The target is an integrative and conjugative element protein of the VC0181 family from Hymenobacter, or possibly one domain of it.

Target sequence: MFMTPNLESTSPLVYQLSDGRRIKLTAEVVARLQRHAQHAPDAAEAGGVLLGRYLSDSDDLVVDDITEPLPGDKRGRYFFHRAQKNHQQAIEQAWRASNGTRTYLGEWHTHPEARPTPSCIDTCDWRRKLRQDQYFERLFFFIVGTHEVRGWSGSRNRPKPIALEPLLVS

Starting binder, a 75-residue miniprotein: MREPTDEERQEIGDLYVMLLDIAPEAPELQELLEAAEEFIRADEEGDVRRAMRAYRKTRRLYRRHLPLIRELMNR

Modelled complex:
């Protein structure tokens, strides 16, 4: 596990799902996420959606884009609430621009602690979103801490989010 | 009068985000949403007395409405 303080030297992060598939956050995505980490005592929470694609040969996933805070989002040191309209427009733009291959994969937000842990409210919210999702088999949720990025995944049929196992890259 | 702790601030922040998603479906939760918002405003302004009053009100209303909140979160 490595820190990525420089865009030129930023490494991707790879995680393993419980079913053996892998999800990769590209180096560019990792750099963008880490710029929002709440290192400063007054830094507001940030968040957005994850965008990416399934790889045709393996059904592994790559997150190669995100949204970041947009007008209408509500933010404070201890909360981030995504306004759906503007982020939905970004999701639709990504789908059209990629000829249907880049899609919504889930959400991310920041926590001010070093190794982030979801609150009970986070996990309840994720279960609700998984139950309500009509379009996707599986969703992913990432929390960006000051020293670590952690992920969870669930599906409509099994909406209990399960932590992703980080894999060493390099 | 003591200041809110970071844990109390995080608790209200998490609750506020949840309420923004579910309160439009449940007018009964409007007072709870407003109490959480008042806490956030008062805390940001450094008004410790208002913040702690709003915190206590938020906790009281949360407990009162917990069965409805559980129902909405399980839909």
């Amino acid at each position: 596990m490595f820190m990525t303080p420089n865009l030129e030297s930023t490494s991707p992060l790879v995680y393993q799902l419980s079913d053996g598939r892998r999800i990769k956050l590209t180096a560019e995505v990792v750099a963008r996420l880490q710029r929002h980490a709440q290192h400063a005592p007054d830094a507001a929470e940030a968040g957005g959606v994850l965008l990416g694609r399934y790889l045709s040969d393996s059904d592994d996933l790559v997150v190669d884009d995100i949204t970041e805070p947009l007008p209408g989002d509500k933010r404070g040191r201890y909360f981030f609430h995504r306004a759906q309209k503007n982020h939905q427009q970004a999701i639709e733009q990504a789908w059209r621009a990629s000829n249907g291959t880049r899609t919504y994969l889930g959400e991310w937000h920041t926590h001010p602690e070093a190794r982030p842990t979801p609150s009970c409210i986070d996990t309840c919210d994720w279960r609700r979103k998984l139950r309500q999702d009509q379009y996707f088999e599986r969703l992913f949720f990432f929390i960006v801490g000051t020293h670590e990025v952690r992920g969870w995944s669930g599906s409509r049929n099994r909406p209990k989010p399960i932590a992703l196992e980080p894999l060493l890259v390099s | 009068m003591r200041e809110p702790t970071d844990e109390e601030r995080q608790e209200i922040g998490d609750l506020y985000v949840m309420l923004l998603d579910i309160a439009p479906e449940a007018p009964e939760l409007q007072e709870l949403l407003e109490a959480a918002e008042e806490f956030i405003r008062a805390d940001e302004e450094g008004d410790v007395r208002r913040a702690m009053r709003a915190y206590r009100k938020t906790r009281r209303l949360y407990r009162r409405h917990l069965p409805l909140i559980r129902e909405l979160m399980n839909r």

The site combines a strand-and-loop region, carrying the target's K74, Y78, F79, F80 and H81, with a helical face that displays I121, D122, C124, D125, R128 and R131. The target's P112, E113 and S119 lie in nearby loops. All structures and binding effects described here are computed, not measured. Each candidate adds mutations to the incumbent, the best binder so far, and is compared with it.

The first candidate carries D14F and L20Q, both in binder helix 1. D14 hydrogen-bonds to target S119 and rests against I121, while L20 lies against target K74 and H81. The candidate scores far below the starting design and has no reliable docked position. Losing either the hydrogen bond or the leucine's nonpolar surface could be responsible.

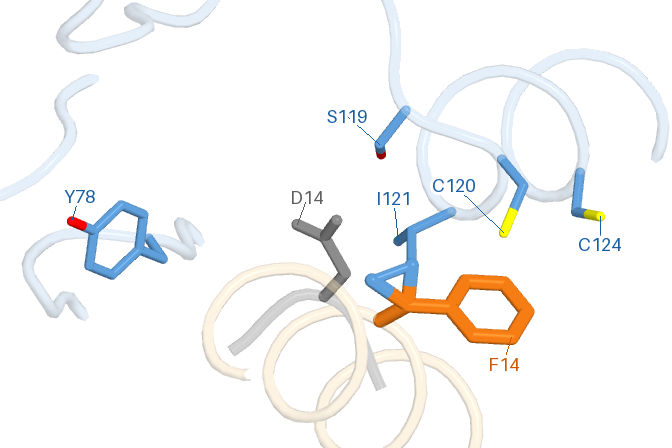
D14F near target Y78, S119 and I121, with the old side chain gray, the new one orange and target residues blue. Dashes in these pictures mark polar contacts in a single prediction; the text counts only contacts that most of the models share.

Next come M18I and M73L. M18 touches target I121; M73, in helix 3, lies across target C124, D125 and R128 and makes a backbone hydrogen bond to R131. The result is level with the incumbent, which stays. I18 reaches both I121 and D125 while L73 only grazes the target, so a gain and a loss may cancel.

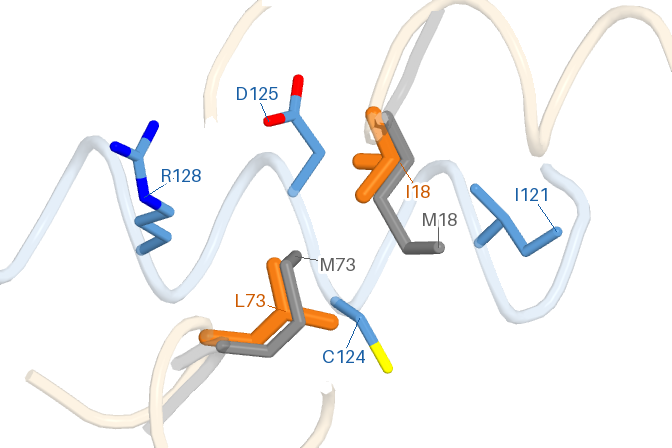
M73L and M18I with target I121, C124, D125 and R128.

D6Y, Q10V and V17R alter helix 1. D6 and Q10 hydrogen-bond to target Y78, the latter through its backbone, and V17 contacts target F79 and H81. This candidate scores above the incumbent and replaces it. Y6 and V10 now lie against Y78, and R17 touches target F80 and forms salt bridges with D122 and D125. Nonpolar cover for the tyrosine and a positive charge beside two carboxylates are both plausible gains, though their shares cannot be separated.

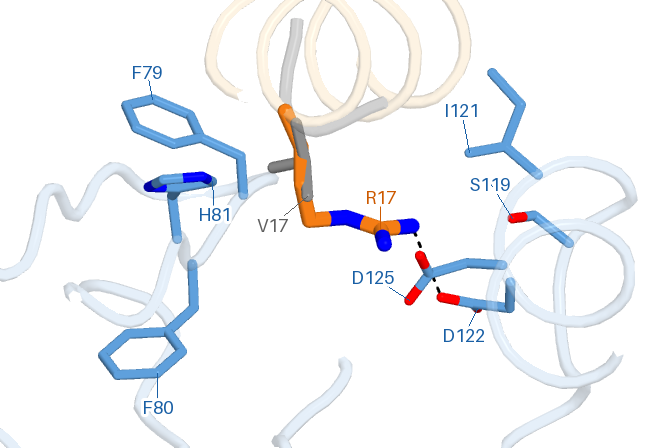
V17R among target F79, F80, H81, D122 and D125.

R9N shortens a side chain resting on target Y78, and L32M changes a helix 2 residue with no lasting target contact. The pair scores above the incumbent and is carried forward. N9 still touches Y78, M32 remains off the interface, and binder R17 loses its bridge to target D125. These contacts do not explain the gain.

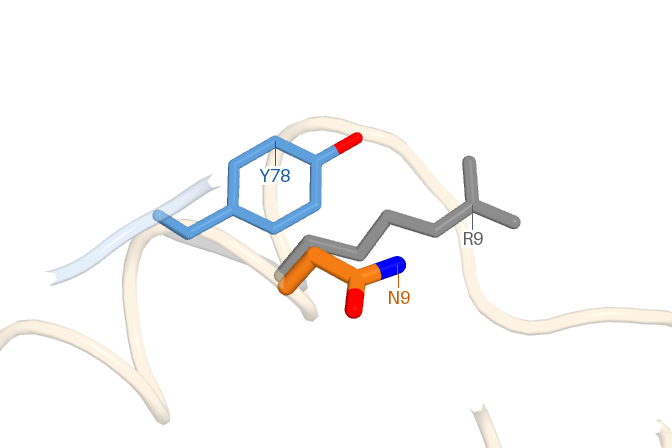
R9N beside target Y78.

Another candidate combines Y16I, R17W and M73Y. Y16 sits on target F79, R17 now touches H81 and pairs with D122, and M73 covers C124 and R128. It scores far below the incumbent, and its placement is uncertain. Tryptophan cannot supply the salt bridge, which is a likely cost, but the other mutations may also contribute.

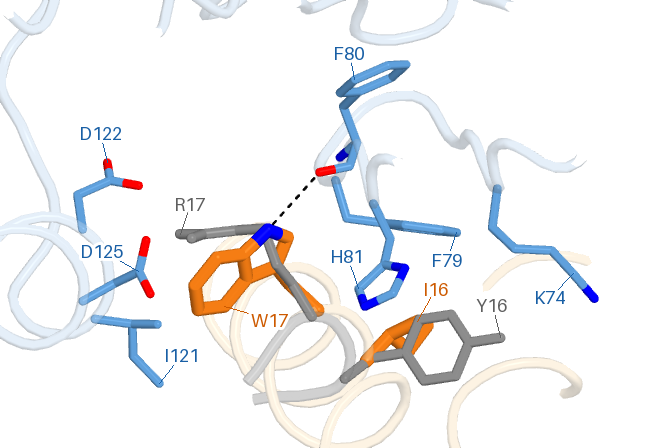
R17W and Y16I near target F79, H81 and D122.

Y6K, N9M and E25Y affect the two ends of helix 1. Y6 contacts target Y78 and P112, N9 contacts Y78, and E25 brushes R128. The score falls far below the incumbent's. K6 and M9 keep touching Y78, but K6 misses P112 and Y25 finds no steady partner. Elsewhere, binder Y16 gains contact with target K74 and binder R75 loses a backbone hydrogen bond to target Q132. Removing the ring at position 6 may be part of the cost.

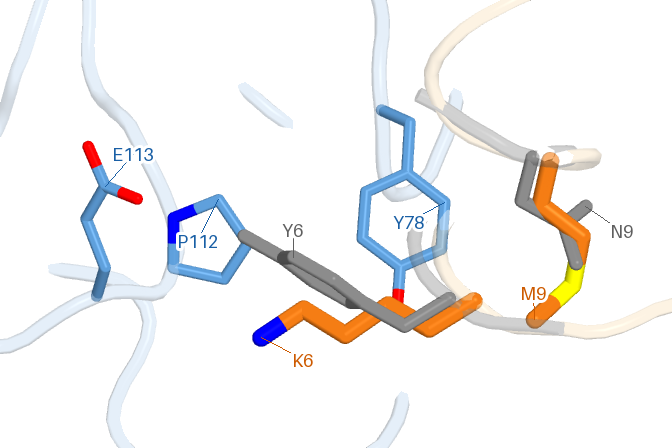
Y6K and N9M with target Y78, P112 and E113.

L15M, R17W and D21N are tried together. L15 touches target I121, R17 pairs with D122, and D21 hydrogen-bonds to H81 close to the like charge of D125. This candidate ends far below the incumbent, without a dependable binding mode. R17W is common to two such losses, which casts suspicion on it without isolating it.

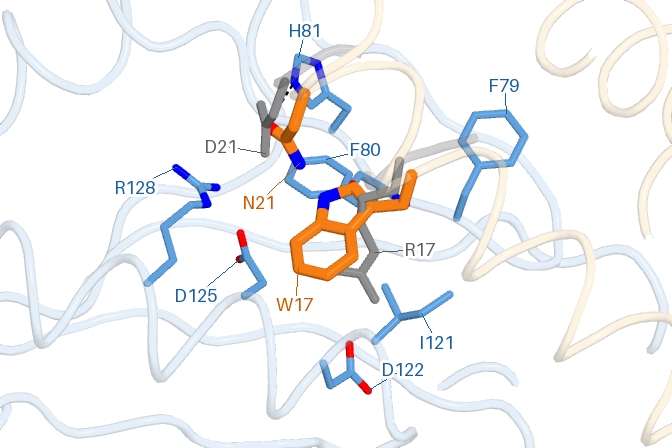
R17W and D21N near target H81, D122, D125 and R128.

With N9R, G13R and D21E, three helix 1 residues grow. N9 rests on target Y78, G13 skims Y78 and F79, and D21 bonds to H81. The combination scores far below the incumbent and cannot be placed with confidence. Glycine may allow a close approach to the target's rings that arginine obstructs, although the longer acid at 21 could matter too.

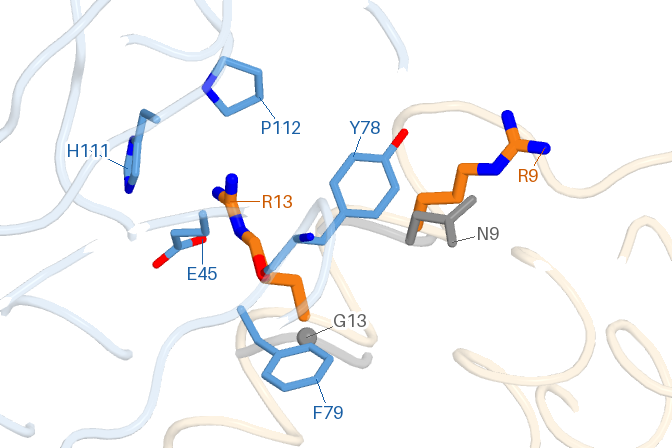
G13R and N9R near target Y78, F79 and P112.

Y6F removes the hydroxyl from a ring touching target Y78 and P112, and D14L replaces the hydrogen-bond partner of target S119. Together they score far below the incumbent. F6 keeps both contacts and binder R17 gains one with target F80, while L14 touches I121 but cannot bond to S119. That bond appears to be worth more than relief from the nearby negative charge of target D122.

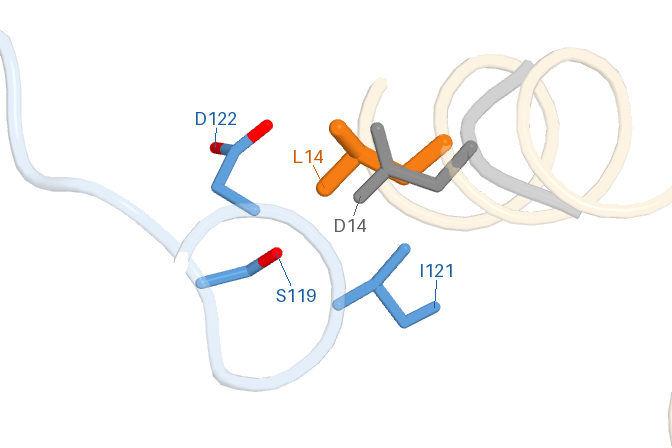
D14L with target S119, I121 and D122.

I69V, M73F and N74Q all fall in helix 3. I69 has no steady target contact, M73 lies on target C124 and R128 with its backbone bonded to R131, and N74 also hydrogen-bonds to R131. Scoring above the incumbent, this candidate takes its place. F73 spans target I121, C124, D125 and R128, whereas Q74 only brushes R131 and V69 stays clear. Binder Y6 also loses target P112, and binder R75 its bond to Q132. The broad ring probably covers the target helix well enough to outweigh these losses.

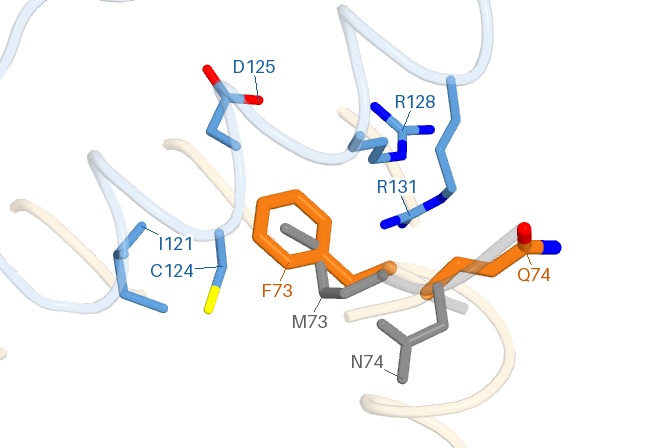
M73F and N74Q against target I121, C124, D125, R128 and R131.

R17V and F73M restore two starting residues, replacing the partner of target D122 and the ring across the target helix. The double reversion scores far below the incumbent. V17 touches H81 without a salt bridge, and M73 regains the backbone bond to R131 but misses I121, which binder L15 now contacts. At least one of R17 and F73 therefore seems important.

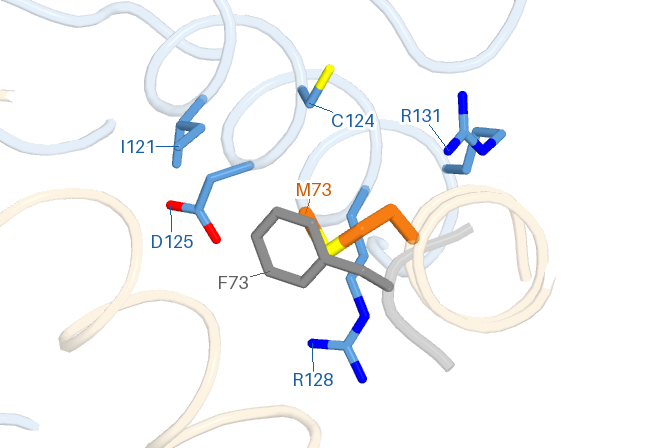
F73M with target I121, C124, D125 and R128.

L15F changes a residue that has no steady contact in the incumbent, and R75S shortens the binder's terminal residue, which grazes target R131. The score rises above the incumbent's, and both mutations are kept. F15 makes no lasting contact and S75 still only grazes R131, so the contacts offer no explanation. Less positive charge near the target's arginines is one possibility.

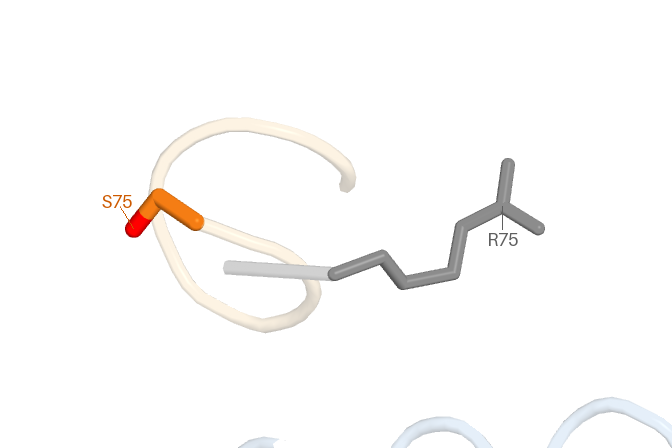
R75S, with the old binder laid onto the new pose and no target residue close enough to be drawn.

L20R and F73L replace the leucine against target K74 and H81 and the ring across I121, C124, D125 and R128. The candidate lands far below the incumbent, with no trustworthy docked structure. Arginine may be repelled by the target's lysine. Leucine at 73 was tolerated earlier in place of methionine, but may cover less than phenylalanine does.

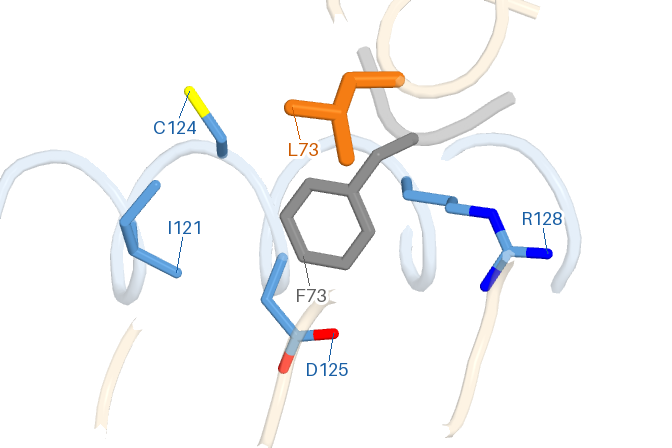
F73L near target I121, C124, D125 and R128.

Y6F returns, now with L72R. Y6 touches target Y78, and L72 makes a backbone hydrogen bond to target R128. The score is about unchanged, and the incumbent remains. F6 contacts Y78 and P112, while R72 only just reaches R128. The hydroxyl at position 6 looks dispensable, which points to D14L as the likelier cause of the earlier loss.

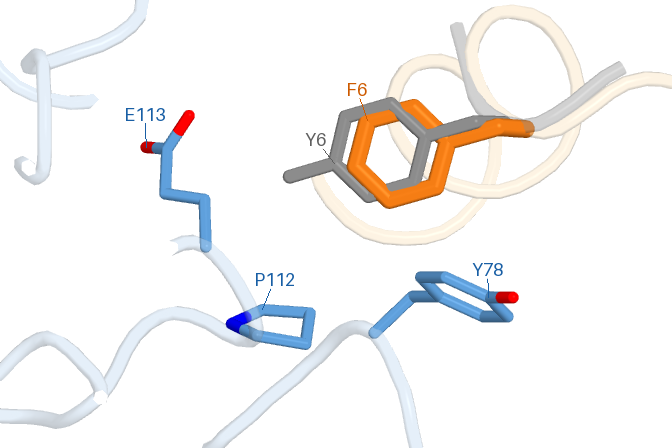
Y6F beside target Y78, P112 and E113.

F73I, Q74K and S75A rework the binder's end, where F73 spans the target helix, Q74 now rests on target C124, and S75 skims R131. They score far below the incumbent. I73 and A75 make backbone hydrogen bonds to target R131 and Q132, respectively, and the new lysine only brushes R131. The packing against C124 and its neighbors is gone from these positions, and backbone bonds apparently do not make up for it.

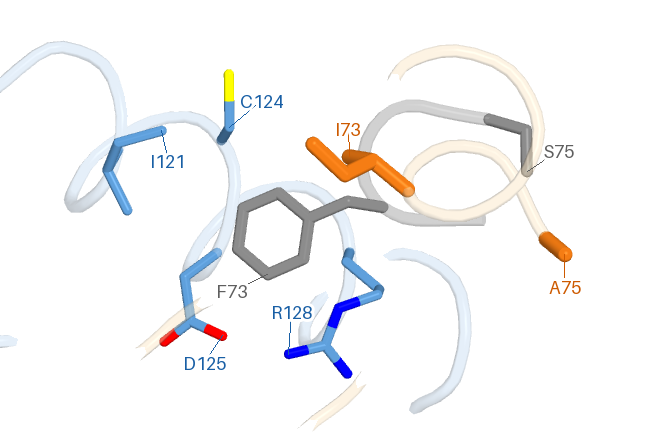
F73I and S75A near target I121, C124, D125 and R128.

R17S shortens the residue that touches target H81 and pairs with D122, and Q74W enlarges the one on target C124. This pair scores far below the incumbent. W74 retains the C124 contact, but S17 makes only glancing contact with target F80 and H81. The missing salt bridge is the likelier cause, in keeping with the other replacements of R17.

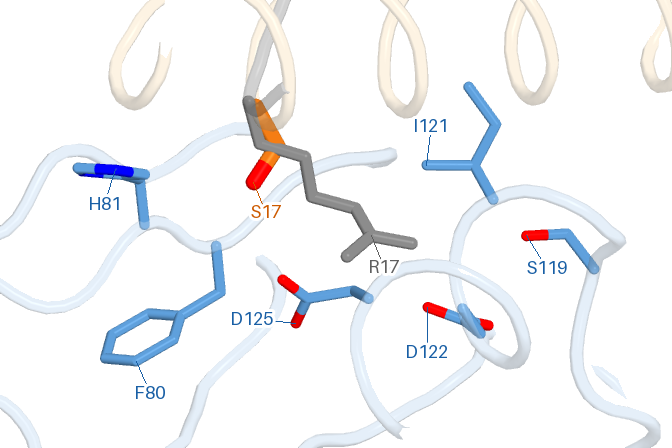
R17S with target F80, H81, D122 and D125.

The best design carries D6Y, R9N, Q10V, L15F, V17R, L32M, I69V, M73F, N74Q and R75S. It scores far above the start, and its interface is predicted with confidence.

Final binder: MREPTYEENVEIGDFYRMLLDIAPEAPELQEMLEAAEEFIRADEEGDVRRAMRAYRKTRRLYRRHLPLVRELFQS

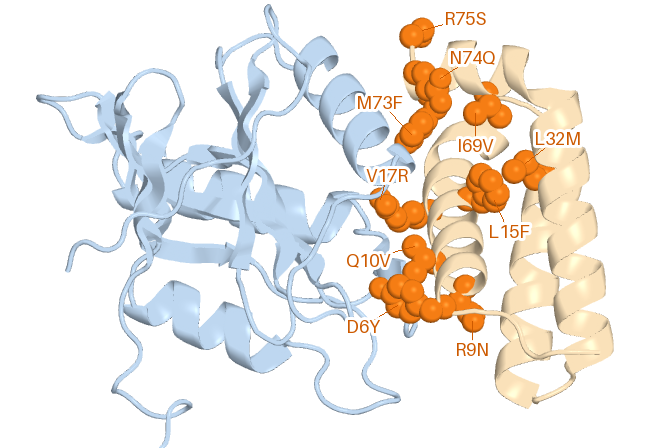
The final complex, with the target pale blue, the binder pale orange and side chains that differ from the start as orange spheres.

The predictions favor a binder that pairs arginine at position 17 with target D122 and lays phenylalanine at 73 across target I121, C124, D125 and R128. They also favor keeping D14 for its hydrogen bond to target S119. Around target Y78, the preferred arrangement has an aromatic ring at 6, with N9 and V10 alongside. Binder Y16 and I40 cover target F79, M18 meets I121, L20 meets target K74 and H81, and D21 bonds to H81 and forms a salt bridge with R128.

Substitutions to avoid, on these predictions, are uncharged residues at 17, hydrophobic ones at 14, polar ones at 20, a bulky one at 13, and aliphatic replacements for the ring at 73. Every candidate changes several residues at once, so these preferences rest on recurring patterns and plausible chemistry, and those at 13 and 20 are especially tentative.